Side-chain swaps in an antibody against a thiamine-binding protein

The target, a thiamine-binding protein from Actinomycetota: MIVEIQVLPSPAGTPGGRWEHVEAALTLIKGSGLSYEVGPMGTSIEGEPDELWPLLRRVHEATLASGAEGVISVVKISESRLDERRTTMAQLVGPWRS

The starting antibody Fv: VH: QVQLVQSGAEVKKPGSSVKVSCKASGGSFRTFSISWVRQAPGQGLEWMGWILPKYSFTNYAQKFQGRVIITADESSNTAYMELNSLKSEDTAVYYCAKREISSSFTSSDSDFLAFDIWGQGTMVTVSS VL: DIVLTQTPLSLPVSLGDQASISCRSSQSLLNSNGNSRLHWYLQKPGQSPKLLIYKASNRASGVPDRFSGSGSGTDFTLKISRVEAEDLGVYFCSQYSGNFRTTFGAGTKLELK

Heavy-chain residues carry H:, light-chain residues L:, and target residues no prefix; numbering is sequential along each chain. The site takes in a helix around Thr27 and Lys30, the Gly33 loop, the strand after it, and helical residues including Glu51 and Arg58. All structures and binding effects here are computed, not measured. Each design is compared with the template, the best so far.

Q: H:Leu52 in CDR-H2 rests on Thr27, and H:Ser102 in CDR-H3 hydrogen-bonds through its backbone to Lys30. Does the H:Leu52Phe, H:Ser102Trp design gain or lose predicted affinity?

A: Neither. Phenylalanine keeps Thr27 and tryptophan lies against Leu26 and Lys30, but H:Phe105 loses Lys30. The added bulk seems merely to trade contacts.

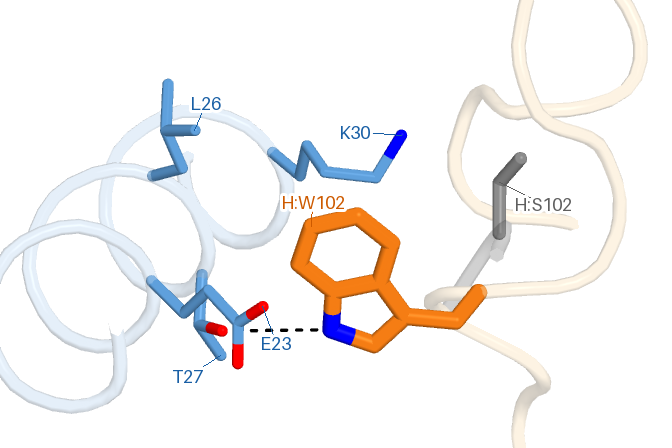
H:Ser102Trp near Leu26 and Lys30, with the old side chain gray, the new one orange and target residues blue. In every panel, a dashed line is a polar contact in that particular model; the discussion ignores those that don't recur across predictions.

Q: H:Arg99 in CDR-H3 grazes Gly31, while L:Phe100 in CDR-L3 nestles among Leu28, Gly31, Ser32, Leu55 and Arg58. Is H:Arg99Thr with L:Phe100Leu a predicted upgrade?

A: No, more of a sidegrade. Threonine has no lasting contact and leucine keeps only Ser32. New packing, H:Phe105 on Glu23 and L:Arg37 on Gly33, may compensate.

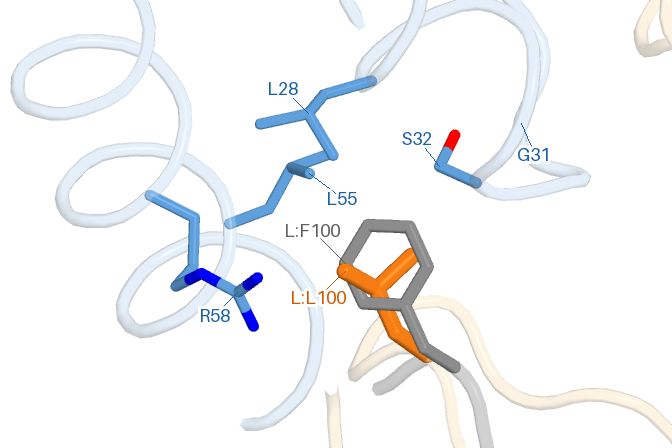
L:Phe100Leu among Leu28, Gly31, Ser32, Leu55 and Arg58.

Q: L:Ser97 in CDR-L3 brushes Ser32. If the template acquires L:Ser97Pro, which way would predicted binding move?

A: Probably nowhere. Proline only skims Ser32 and Glu51, so the position seems peripheral, although H:Ser110 now meets Gly33.

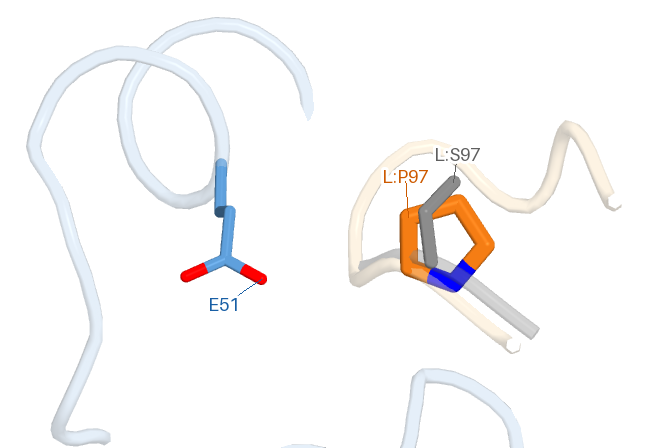
L:Ser97Pro beside Glu51.

Q: In CDR-H3, H:Ser103 grazes Lys30 and H:Phe105 leans on Leu26 and Lys30. Is H:Ser103Thr with H:Phe105Arg a predicted gain of affinity?

A: Yes, and this becomes the template. Threonine still grazes Lys30, while arginine lies against Val38 and hydrogen-bonds to its backbone. H:Ser102 switches from Lys30 to Tyr36, H:Thr106 meets Glu37, and H:Ser107 meets Ser35. The loop may benefit from pairing with the strand's edge, though neither swap is tested alone here.

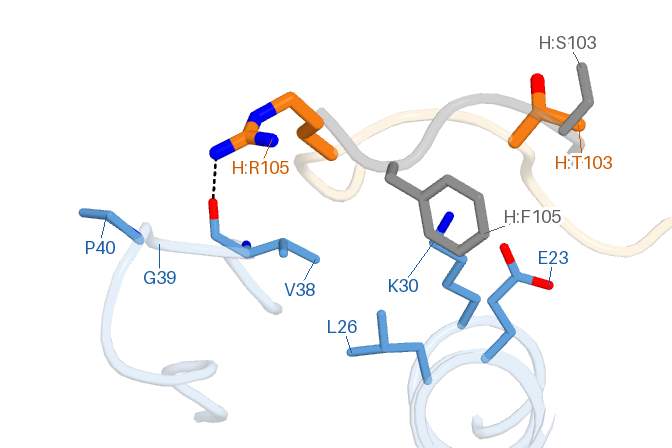
H:Phe105Arg and H:Ser103Thr with Leu26, Lys30 and Val38.

Q: H:Ser107 in CDR-H3 sits against Ser35 and Tyr36, bonding to the latter's backbone, and L:Arg37 in CDR-L1 forms a salt bridge with Glu51. Does H:Ser107Gly with L:Arg37Asp reduce predicted affinity?

A: Yes. Glycine keeps only the main-chain bond to Tyr36, and aspartate, charged like Glu51, makes no lasting contact. Either loss could be responsible.

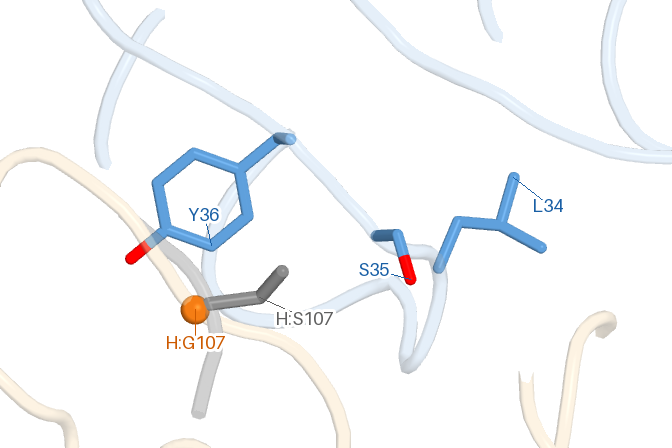
H:Ser107Gly beside Ser35 and Tyr36.

Q: H:Ser102 now hydrogen-bonds to Tyr36. Does the H:Ser102Pro design gain or lose predicted affinity?

A: It gains, and becomes the template. Proline gives up that bond but presses against Lys30, to which the H:Thr103 backbone now bonds. Its rigid ring may hold the loop in a suitable shape.

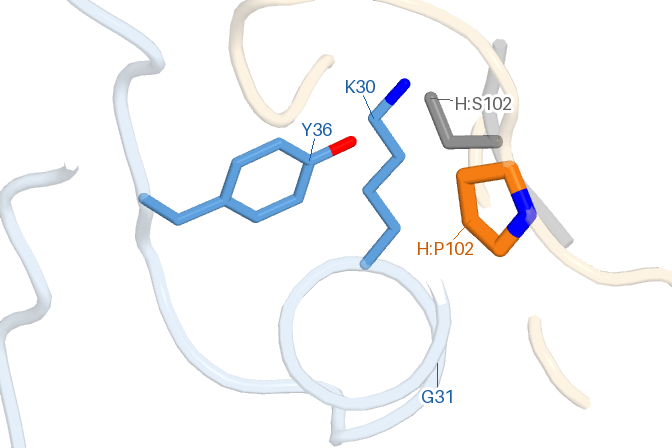
H:Ser102Pro with Lys30, Gly31 and Tyr36.

Q: The backbone of H:Thr58 in CDR-H2 bonds to Arg58, and L:Arg37 pairs with Glu51. Is H:Thr58Tyr with L:Arg37Tyr a predicted upgrade?

A: No, a downgrade. The backbone bond survives and L:Tyr96 gains Ser32, but L:Tyr37 only brushes Gly33. The missing salt bridge is the likelier cause.

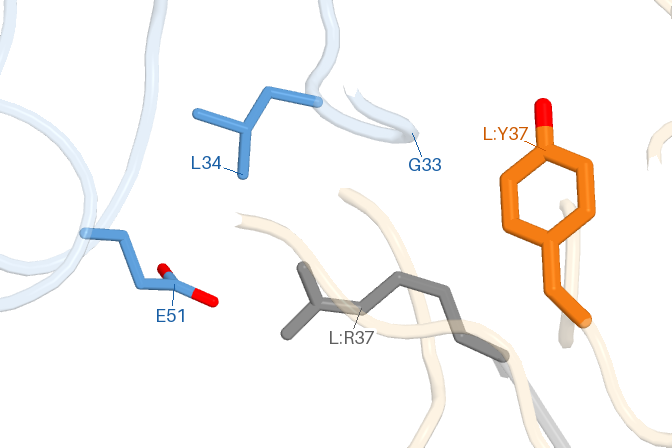
L:Arg37Tyr near Gly33 and Glu51.

Q: H:Thr103 bonds to Lys30 through its backbone. If the template reverts with H:Thr103Ser, where would predicted binding go?

A: It stays about flat. Serine makes the same bond, so the methyl group seems dispensable, suggesting that H:Phe105Arg drove the earlier paired gain.

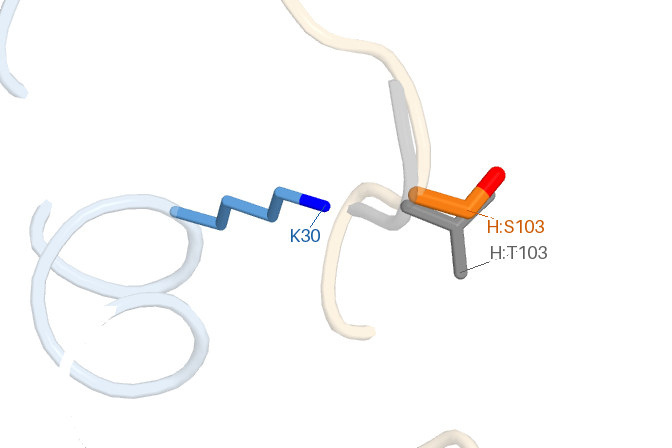
H:Thr103Ser beside Lys30.

Q: H:Ser107 holds Ser35 and Tyr36, while L:Ser32 in CDR-L1 hydrogen-bonds to Ser35 and Glu46. Is H:Ser107Gly with L:Ser32Asp a predicted gain of affinity?

A: No, it lowers it. Glycine again keeps just its main-chain bond, and aspartate loses both hydrogen bonds while sitting beside the negative Glu46. L:Asn31 releases Gly33, though H:Ile101 gains Lys30. Repulsion plausibly adds to the lost contacts.

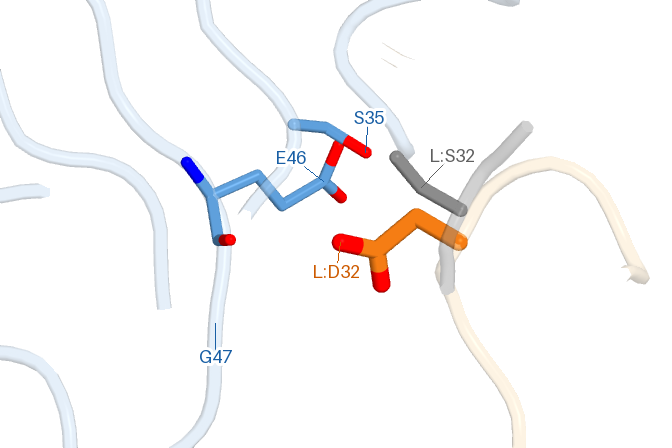
L:Ser32Asp near Ser35 and Glu46.

Q: H:Ile101 in CDR-H3 skims Thr27 and Gly31, and L:Phe100 covers Leu28, Gly31, Ser32 and Leu55. Does H:Ile101His with L:Phe100Met reduce predicted affinity?

A: Yes, even though histidine meets Thr27 and bonds to its backbone. Methionine touches Leu28, Ser32 and Arg58, dropping Gly31 and Leu55. Since leucine was tolerated with fewer contacts, lost packing is an incomplete explanation.

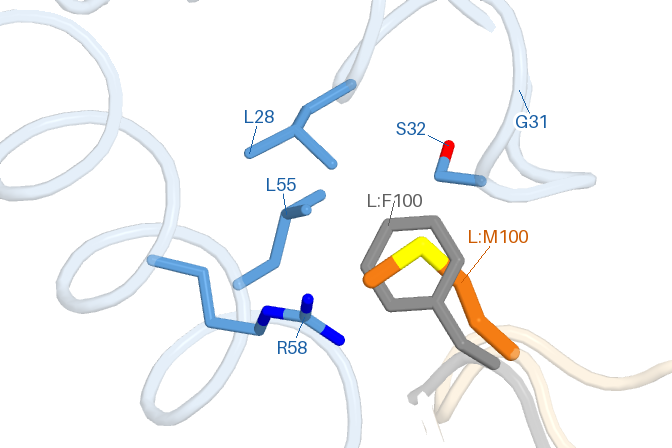
L:Phe100Met among Leu28, Gly31, Ser32, Leu55 and Arg58.

Q: L:Tyr96 in CDR-L3 bonds to the Gly31 backbone, and L:Phe100 occupies the patch by Leu28 and Leu55. Does the L:Tyr96Asn, L:Phe100Arg design gain or lose predicted affinity?

A: It loses heavily. Asparagine falls out of contact, and arginine leaves the leucines for a salt bridge with Glu51. The antibody shifts, rearranging CDR-H2's contacts and breaking the L:Asn31 bond to Gly33. One or both aromatic rings probably help seat it.

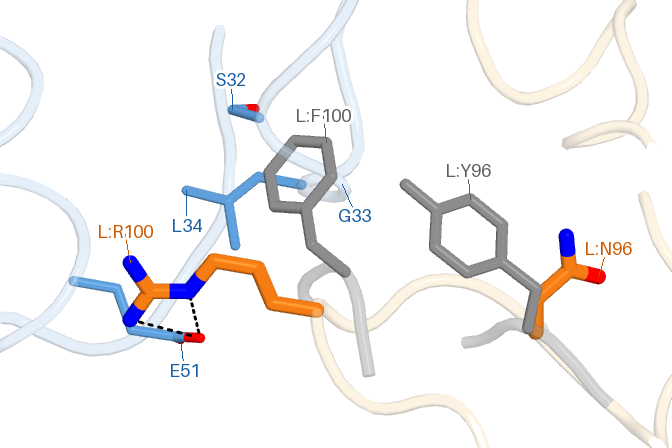
L:Phe100Arg and L:Tyr96Asn near Ser32, Gly33 and Glu51, with the old binder laid onto the new pose.

Q: L:Asn31 in CDR-L1 hydrogen-bonds to the Gly33 backbone. Is L:Asn31Gln a predicted upgrade?

A: No, a sidegrade. The longer amide makes the same bond, apparently what counts here, and L:Ser32 picks up Thr88 to no evident benefit.

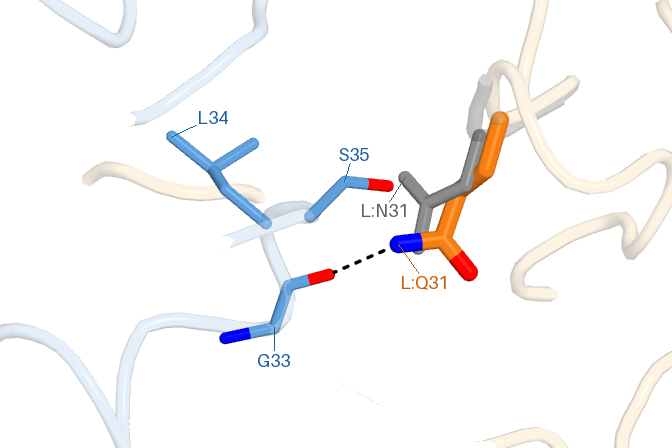
L:Asn31Gln beside Gly33 and Ser35.

Q: H:Ser104 in CDR-H3 bonds through its backbone to Tyr36, and L:Arg37 bridges to Glu51. With H:Ser104Gln and L:Arg37Met, which way would predicted binding move?

A: Downward, most likely. Glutamine preserves its bond, but uncharged methionine finds no partner. The L:Asn31 bond to Gly33 and the L:Gly98 bond to Glu51 also go, despite a new L:Ser32 backbone bond to Ser35. Arginine may support this whole network.

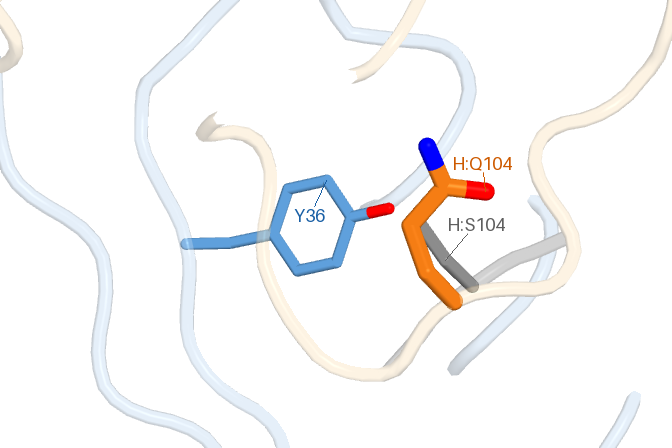
H:Ser104Gln beside Tyr36.

Q: H:Leu52 rests on Thr27, and H:Thr106 in CDR-H3 grazes Tyr36 and Glu37. Is H:Leu52Ile with H:Thr106Lys a predicted gain of affinity?

A: Yes, and both swaps enter the template. Isoleucine keeps Thr27, lysine lies along Glu37, and H:Ile101 gains Lys30. Lysine may suit the acidic Glu37 despite the positive Arg97 nearby, but the credit cannot be divided.

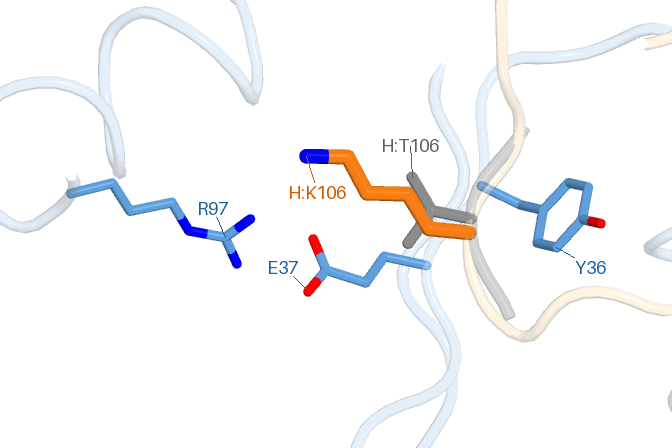
H:Thr106Lys with Tyr36, Glu37 and Arg97.

Q: H:Thr58 has its backbone bond to Arg58, and H:Lys106 lies on Glu37 near Arg97. Does H:Thr58Trp with H:Lys106Met reduce predicted affinity?

A: Yes. The backbone bond and Glu37 packing both persist, so contacts explain little. The lost positive charge or tryptophan's bulk could be the cost.

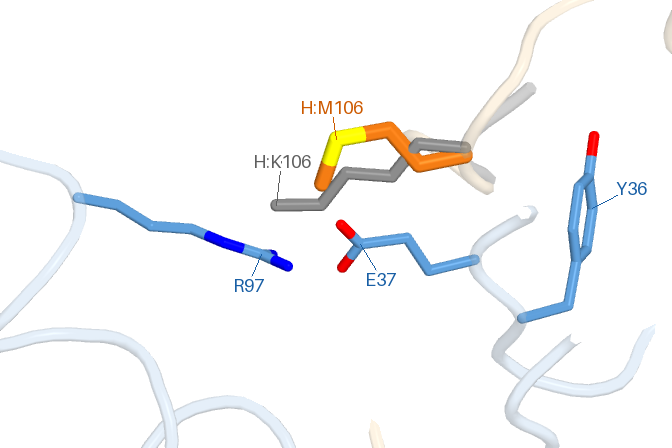
H:Lys106Met with Tyr36, Glu37 and Arg97.

Q: L:Arg37 pairs with Glu51, and L:Tyr96 bonds to the Gly31 backbone. Does the L:Arg37Trp, L:Tyr96Arg design gain or lose predicted affinity?

A: It loses by a wide margin. Both newcomers only skim the Gly33 region. H:Leu113 and L:Asn31 release Gly33, and L:Ser32 stops packing against Glu46. Removing two polar anchors seems to loosen their neighbours too.

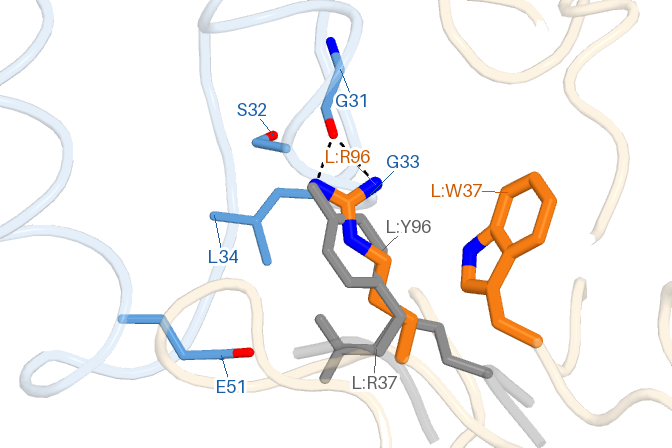
L:Tyr96Arg and L:Arg37Trp near Gly31, Gly33 and Glu51.

Q: H:Leu113 in CDR-H3 rests against Gly33. Is H:Leu113Arg a predicted upgrade?

A: No, a downgrade, although arginine still touches Gly33 and H:Ser104 gains a bond to Tyr36. A charged group may be costly to bury against glycine.

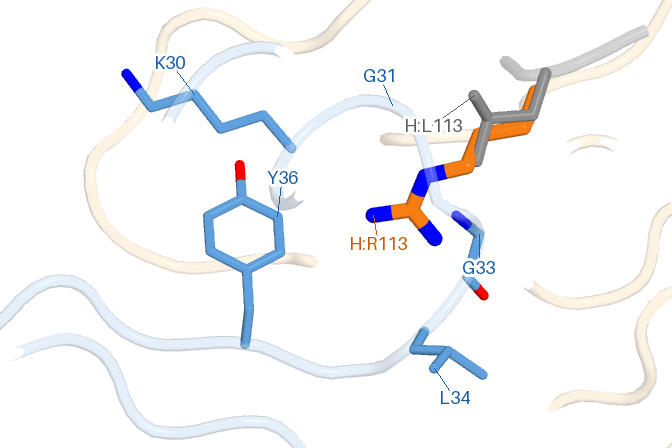
H:Leu113Arg near Lys30, Gly33 and Tyr36.

Q: H:Lys106 lies along Glu37, and H:Leu113 covers Gly33. If the template acquires H:Lys106Ser and H:Leu113Asp, where would predicted binding go?

A: Most likely down. Serine hydrogen-bonds to Glu37, but aspartate scarcely reaches Gly33. This fits a preference for a nonpolar residue at H:113, though losing lysine may also matter.

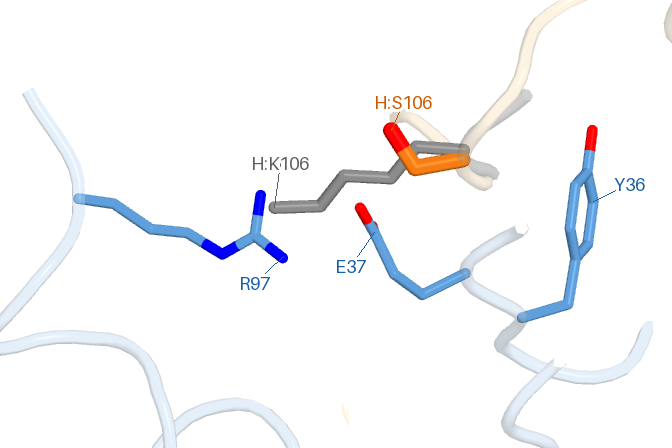
H:Lys106Ser with Tyr36, Glu37 and Arg97.

The best design carries H:Leu52Ile, H:Ser102Pro, H:Ser103Thr, H:Phe105Arg and H:Thr106Lys. It is predicted to bind far better than the start, with moderate confidence in the modelled interface.

Its sequence: VH: QVQLVQSGAEVKKPGSSVKVSCKASGGSFRTFSISWVRQAPGQGLEWMGWIIPKYSFTNYAQKFQGRVIITADESSNTAYMELNSLKSEDTAVYYCAKREIPTSRKSSDSDFLAFDIWGQGTMVTVSS VL: DIVLTQTPLSLPVSLGDQASISCRSSQSLLNSNGNSRLHWYLQKPGQSPKLLIYKASNRASGVPDRFSGSGSGTDFTLKISRVEAEDLGVYFCSQYSGNFRTTFGAGTKLELK

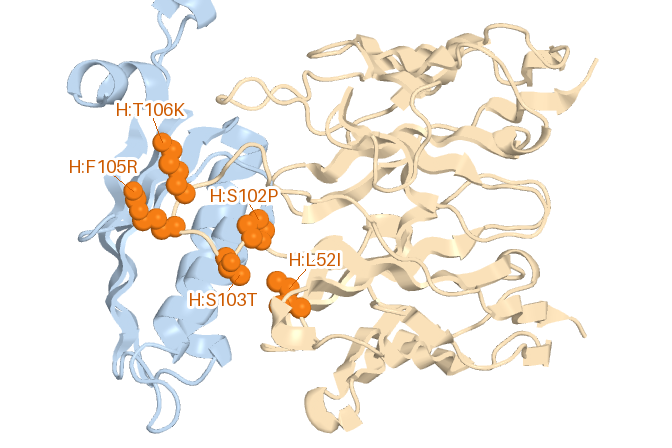
The final complex, with the target pale blue, the binder pale orange and side chains that differ from the start as orange spheres.

The predictions favor a CDR-H3 that runs from Lys30 along the target's strand: rigid proline at H:102, serine or threonine at H:103, and arginine at H:105, which bonds to Val38 and, in the final model, bridges to Glu37. Lysine at H:106 and serine at H:107 appear helpful, though they were only changed in pairs. Nonpolar side chains at H:52, H:55 and H:57 cover the helix around Ala24 and Thr27, and leucine at H:113 covers Gly33.

On the light chain, they favor an amide at L:31 for the Gly33 backbone, serine at L:32 for Ser35 and Glu46, arginine at L:37 for Glu51, tyrosine at L:96 for Gly31, and phenylalanine or perhaps leucine at L:100. Most of this evidence also comes from paired swaps. They disfavor acids facing Glu46 or Glu51, charge at H:113 or L:100, and any tested replacement of L:Arg37 or L:Tyr96, while bulky rings at H:58 bring no new contact.